Engineer: The binder covers a patch of loops and helices on the thiol reductase thioredoxin from Pseudomonadota, where lysines and arginines lie beside exposed hydrophobic side chains.

The target sequence is: MSYTNQYTPETLSRDELDQTAGPMVIEFGTNWCGFCQGAQADIRAAMDKHPDVRHVKVEDGKGRRLGRTFGVKLWPTLIFLRNGEEMARLVRPESSNNIEGALRKIQ

The starting minibinder, 86 residues long, is: DEEYEFDKEEVLKYYKRAKKFLKKYGIEITLKDFKDGLKEIYKENGGELNSVSDLAYYYMRDFMISKKDEKIFDEFDKWFDELEKQ

Co-folded model of the target and the binder:
Amino acid sequence: MSYTNQYTPETLSRDELDQTAGPMVIEFGTNWCGFCQGAQADIRAAMDKHPDVRHVKVEDGKGRRLGRTFGVKLWPTLIFLRNGEEMARLVRPESSNNIEGALRKIQ
Amino acid sequence: DEEYEFDKEEVLKYYKRAKKFLKKYGIEITLKDFKDGLKEIYKENGGELNSVSDLAYYYMRDFMISKKDEKIFDEFDKWFDELEKQ
């Protein structure tokens, strides 16, 4: 059984994210993007090893505010937060090892 | 080699409006800059963005993100939405 990985509209503001405690990964993308679809196996592999890290998939693009406040330009982009502070980001991650490296910075 | 020719009338329409809008924020572009930018956005997105309107939007969006001003960005989004209706 796999958790659905659809990107959905944002439910939190930038200010609310800035005030969120603990480790979090926000993944910005679009459901039509081939690069997003191609990255899912590596993202899932890395995130499955870190179940205590909150992982949120947020839709970005035309009309979406949250991604632009993080300066997201390409998809997928993963933002690694610790207590609301961005500690790392990956644009179009190349492997689960890249993602693991970034996860260590927020744990 | 993929041949990707965009509609010349659409390109010129969006270039003229983009140039005027961006100039208000201190950004100058030539027609060559604009054309090259559309091709780059097209390639960066694997050809999944392929209308002049969509390509121009994301070309300009990159500049607007760099301004780091949500009020300006909201103005840009509204302005672009009206442009697409013309």

Analyst: The target's basic stretch includes Lys62, Arg65, Arg68 and Lys73, while Trp32, Leu74 and Trp75 supply nonpolar surface. Every structure and outcome here is computed, and none is confirmed by experiment. Each variant is compared with the reference, the best design so far.

Engineer: What does N45D+D77P do? Binder Asn45 grazes target Phe35, Trp75 and Arg92, while Asp77 forms a salt bridge with target Arg68.

Analyst: Predicted binding is greatly reduced. The binder sits differently, with Asp45 meeting target Arg65 and Arg68, and Pro77 against target Leu74. Proline may disrupt helix 4, though either change could be responsible.

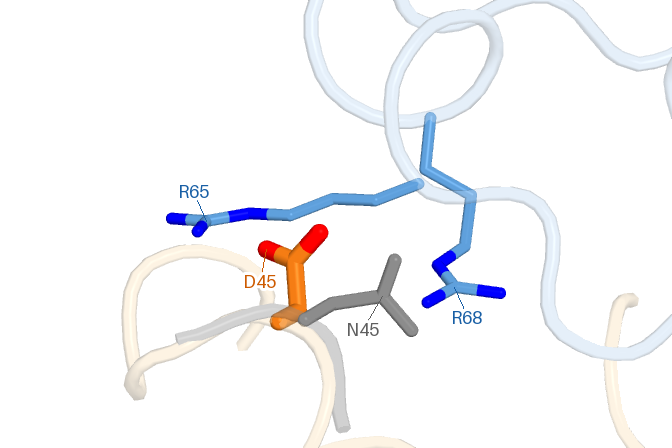
N45D near target Arg65 and Arg68, with the old binder laid onto the new pose, the old side chain gray, the new orange and target residues blue. Here and below, any dashes link polar atoms that lie close in one sampled model; the text goes by what most predictions agree on, which may be fewer bonds.

Engineer: And E48Q+D77E? Binder Glu48, in a loop, touches target Trp32 and hydrogen-bonds to the Gly34 backbone; binder Asp77 pairs with target Arg68.

Analyst: This variant underperforms badly in silico. Gln48 keeps both partners, but Glu77 trades the salt bridge for target Gly63's backbone, and binder Asp62 leaves target Lys73. Those losses may explain it.

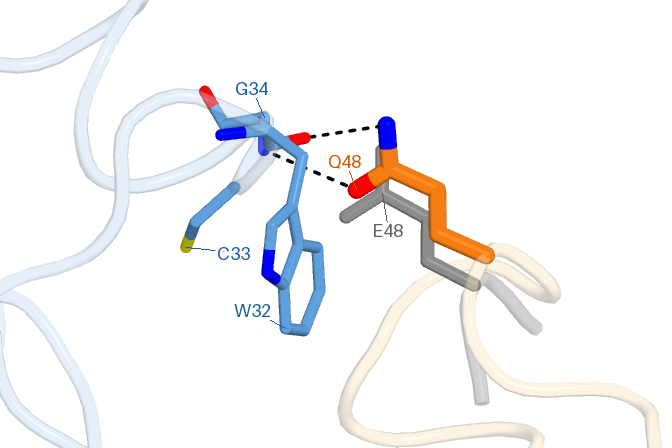
E48Q beside target Trp32, Cys33 and Gly34.

Engineer: Binder Tyr57, in helix 3, rests against target Lys62. How does Y57W fare?

Analyst: Predicted binding falls sharply, and the binder cannot be placed reliably. The larger ring may not fit.

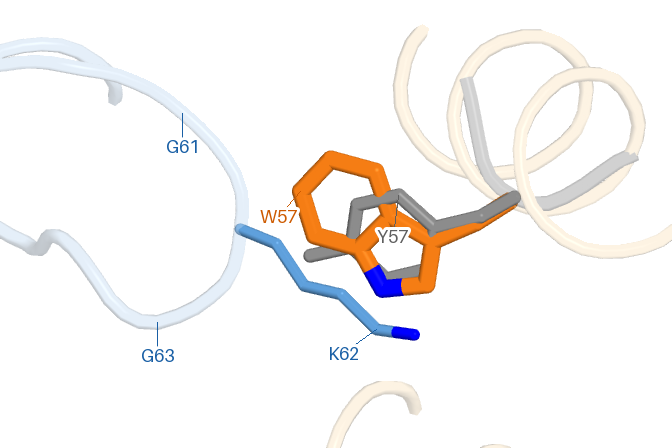
Y57W laid onto the reference pose, with target Gly61, Lys62 and Gly63.

Engineer: What about Y57K+D62F, changing the helix 3 residues that touch target Lys62 and Lys73, respectively?

Analyst: It underperforms by a wide margin in silico, with no dependable pose. Adding a positive charge and removing a negative one plausibly suits this basic surface poorly.

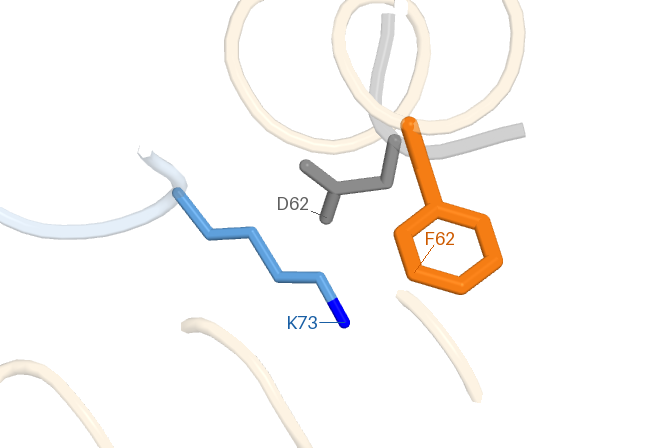
D62F beside target Lys73.

Engineer: And Y57A, at that same contact with target Lys62?

Analyst: Predicted binding is greatly reduced, and the placement is uncertain. Since larger and smaller replacements both lose, tyrosine's particular shape and chemistry seem to matter.

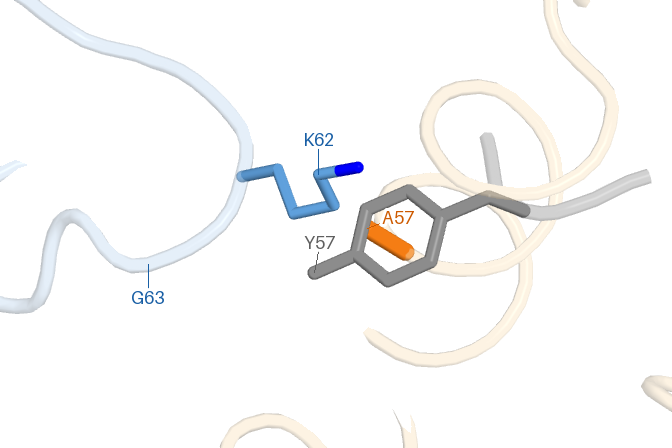
Y57A with target Lys62 and Gly63.

Engineer: Binder Glu70, in a loop, forms salt bridges with target Arg65 and Arg68. What comes of E70M?

Analyst: Predicted binding is improved, and this becomes the reference. Met70 lies against target Arg65, Arg68 and Thr69, probably exploiting the arginines' hydrocarbon stems. Binder Tyr57 gains a hydrogen bond to target Gly63's backbone. There are apparent costs: binder Asp74 and Asp77 lose their bridges to target Arg68, and binder Arg61 sits close to that like charge.

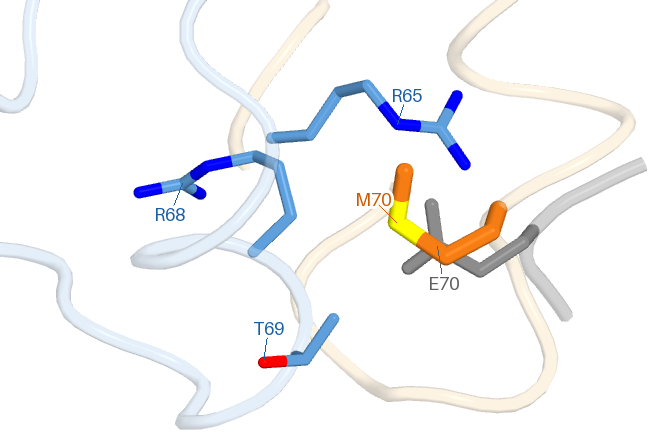
E70M with target Arg65, Arg68 and Thr69.

Engineer: How about D62S+S66D? Binder Asp62 touches target Lys73, and loop residue Ser66 shares a backbone hydrogen bond with target Arg68.

Analyst: The pair underperforms in silico. Asp66 preserves the backbone bond, but Ser62 has no steady partner, and binder Ile65 leaves target Gly71. Losing the acid at 62 is a plausible cause.

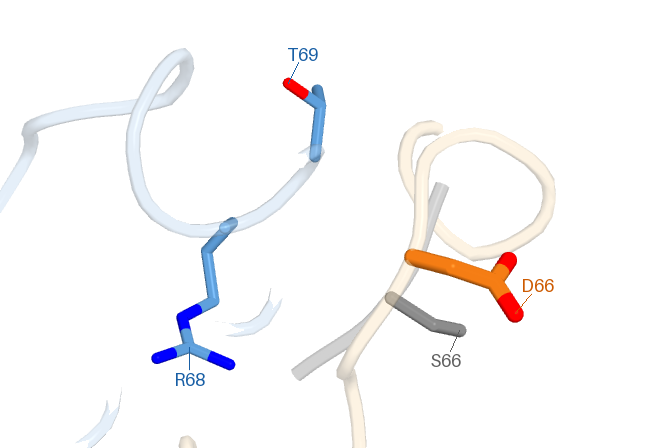
S66D beside target Arg68 and Thr69.

Engineer: Binder Asn45, in helix 2, now brushes target Trp32, Phe35, Trp75 and Arg92. What does N45H give?

Analyst: Predicted binding is essentially unchanged, so the reference stays. His45 settles against target Leu74 and Trp75 while binder Glu44 loses its Leu74 contact, so gains and losses may cancel.

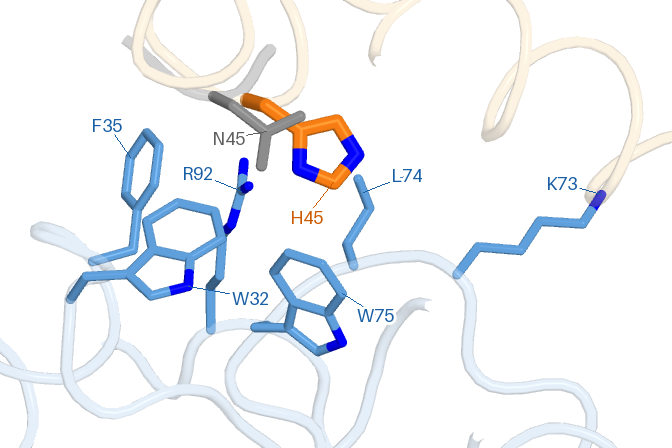
N45H among target Trp32, Phe35, Leu74, Trp75 and Arg92.

Engineer: And S66D+I72M? Binder Ser66 has its backbone bond to target Arg68; Ile72, in binder helix 4, has no consistent target contact.

Analyst: The variant roughly matches the reference in silico and is not kept. Asp66 pairs with target Lys73, perhaps offsetting a lost bridge between binder Glu84 and target Lys62. Met72 finds no lasting partner.

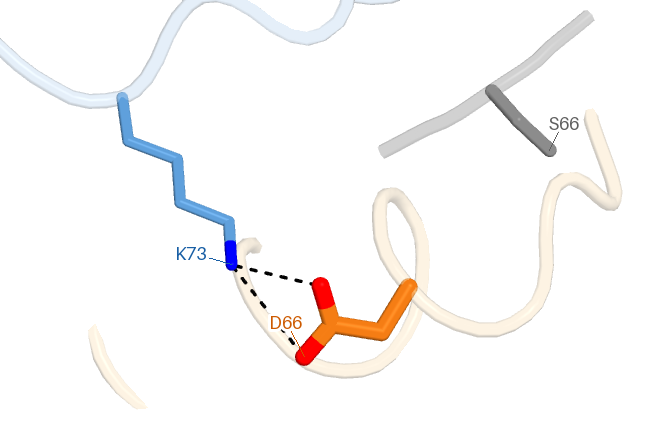
S66D near target Lys73, with the old binder laid onto the new pose.

Engineer: What happens with N45Y+D77Y? Binder Asn45 skims the target's aromatic patch, and Asp77 now only grazes target Gly63.

Analyst: Predicted binding drops steeply. Yet Tyr45 contacts target Trp32, Trp75 and the Lys73 backbone, and Tyr77 lies on target Lys62 and Gly63. These contacts do not explain the loss.

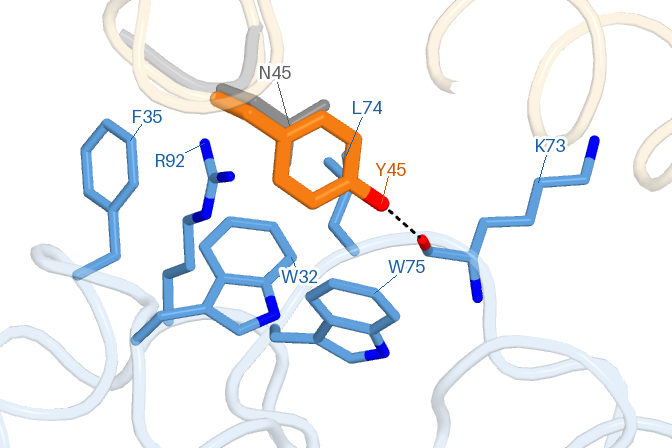
N45Y among target Trp32, Phe35, Lys73 and Trp75.

Engineer: Consider I65L+F73P. Binder loop residue Ile65 touches target Gly71, and Phe73, in binder helix 4, covers target Gly63, Arg64, Arg65 and Arg68.

Analyst: It underperforms heavily in silico, and no trustworthy pose emerges. Proline removes a broad aromatic contact and probably distorts the helix, although Leu65 may contribute.

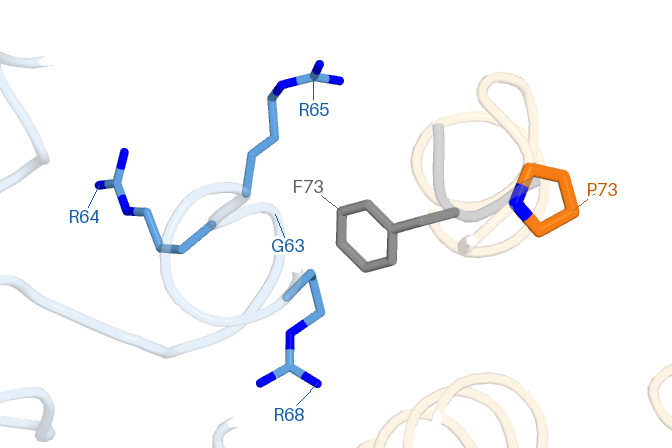
F73P laid onto the reference pose, with target Gly63, Arg64, Arg65 and Arg68.

Engineer: What does I65E alone do at that contact with target Gly71?

Analyst: Predicted binding is much reduced. Glu65 only brushes target Lys73, binder Tyr57 loses its bond to target Gly63, and binder Lys67 leaves target Arg14 and Asp18. Nonpolar packing here may hold the loop in place.

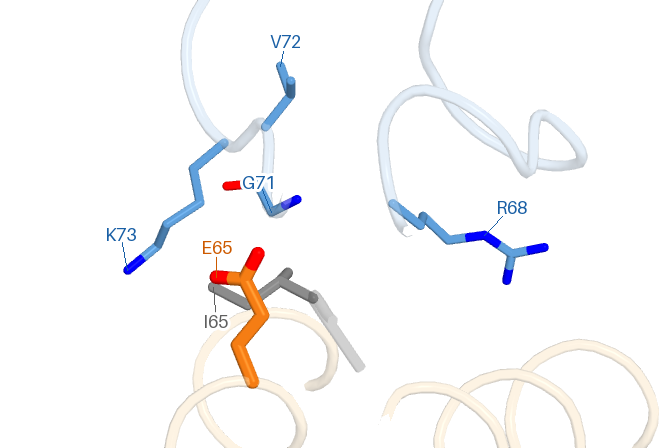
I65E with target Arg68, Gly71, Val72 and Lys73.

Engineer: Binder Arg61, in helix 3, bridges to target Asp60 while lying against the similarly charged target Arg68. How does R61H do?

Analyst: It severely underperforms in silico, leaving the pose unresolved. Histidine, shorter and mostly neutral, probably cannot sustain the salt bridge.

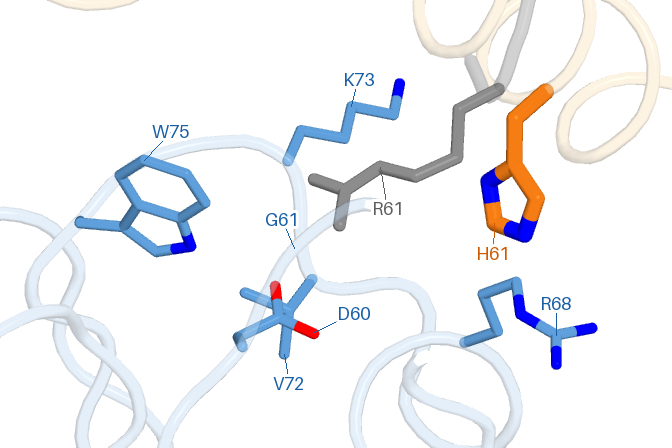
R61H with target Asp60, Gly61, Arg68 and Trp75.

Engineer: And D62N, where binder Asp62 meets target Lys73?

Analyst: Predicted binding is reduced. Asn62 still touches that lysine, which suggests that the missing charge matters, though contacts also shift elsewhere.

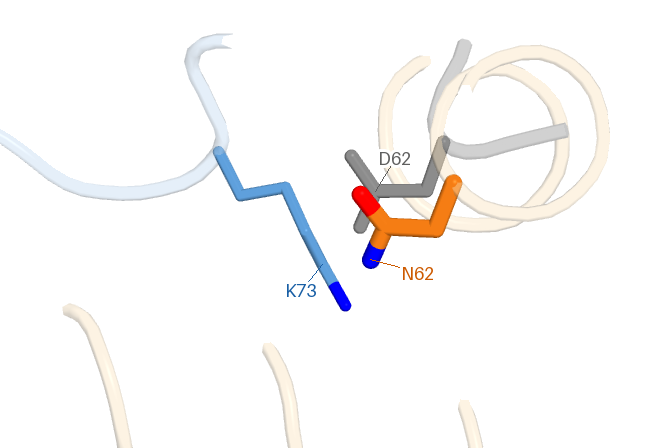
D62N beside target Lys73.

Engineer: What about E44L+D81K? Binder Glu44, in helix 2, touches target Leu74 and bonds through its backbone to target Arg92. Binder Asp81, in helix 4, has no steady target partner.

Analyst: This variant outperforms the reference in silico and replaces it. Leu44 keeps both contacts, Lys81 makes no stable one, and binder Asp62 gains a salt bridge to target Arg68. Leucine plausibly suits its nonpolar neighbor better, but neither change is tested alone.

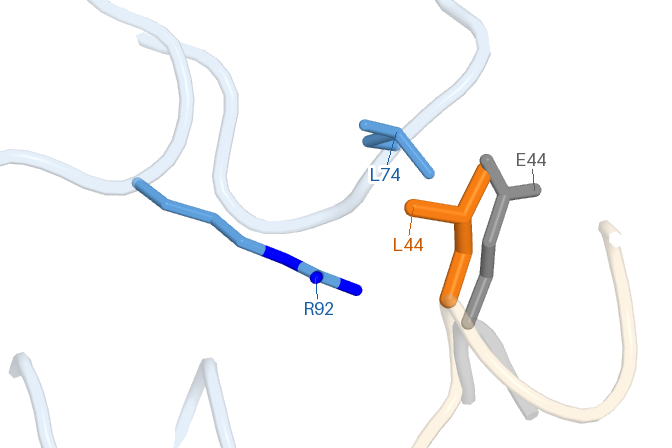
E44L with target Leu74 and Arg92.

Engineer: Binder Asp62 now engages both target Arg68 and Lys73. What does D62S do by itself?

Analyst: It reduces predicted binding. Ser62 loses the salt bridge and hardly reaches the lysine, again pointing to a need for negative charge.

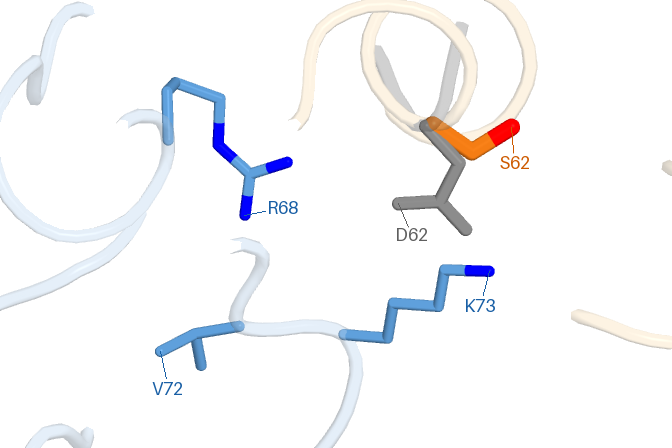
D62S with target Arg68, Val72 and Lys73.

Engineer: And D62S+F73E, which also replaces the binder ring covering target Gly63 through Arg65 and Arg68?

Analyst: Predicted binding is greatly reduced. Glu73 forms a salt bridge with target Arg68 and Ser62 touches target Lys73, but the ring's wider coverage disappears, as does binder Tyr57's bond to target Gly63. Since D62S alone costs less, losing the ring likely adds to the damage.

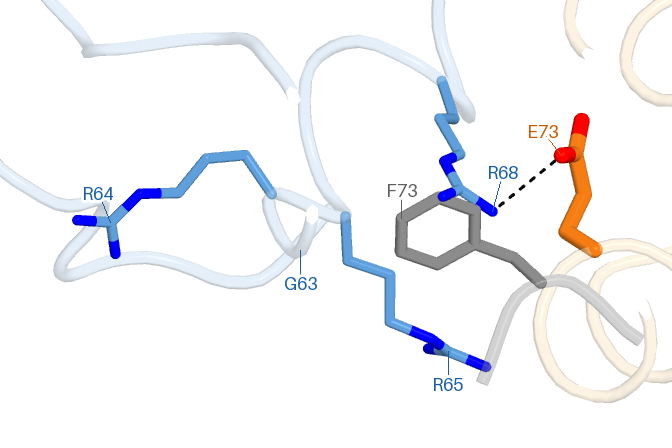
F73E with target Gly63, Arg64, Arg65 and Arg68.

Engineer: Which design comes out best overall?

Analyst: The one carrying E44L+E70M+D81K, which far outperforms the start in silico and has a confidently predicted interface.

Its sequence is: DEEYEFDKEEVLKYYKRAKKFLKKYGIEITLKDFKDGLKEIYKLNGGELNSVSDLAYYYMRDFMISKKDMKIFDEFDKWFKELEKQ

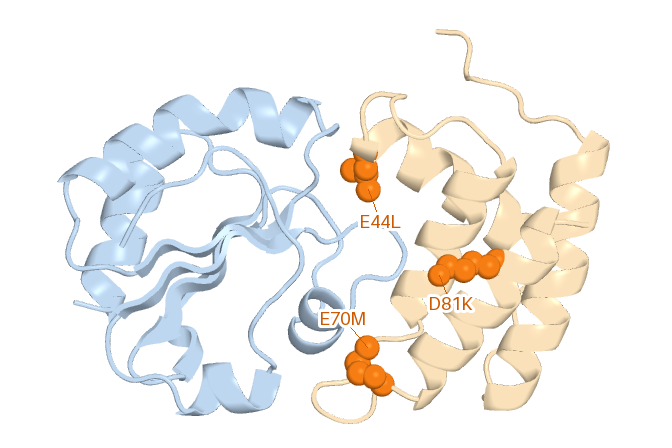
The whole final complex, with the target pale blue, the binder pale orange and the changed side chains as orange spheres.

Engineer: So what does this target want from a binder?

Analyst: The predictions favor a helix 3 with Tyr57 against target Lys62 and Gly63, Arg61 paired with target Asp60, and an acid at 62 near target Arg68 and Lys73. They also favor nonpolar side chains over the basic stretch: binder Ile65 on target Gly71, and binder Met70 and Phe73 along target Arg65 and Arg68. Binder Leu44 on target Leu74 appears suitable, though it shares credit with Lys81. Binder Glu48 and Leu49 cover target Trp32, and binder Tyr58 meets target Trp75, but their individual importance is untested.

The predictions disfavor replacing binder Tyr57 or Arg61, neutralizing Asp62, and the variants with proline in helix 4. They also argue against trading the packing at binder positions 65 and 73 for acids simply because the target surface is positive.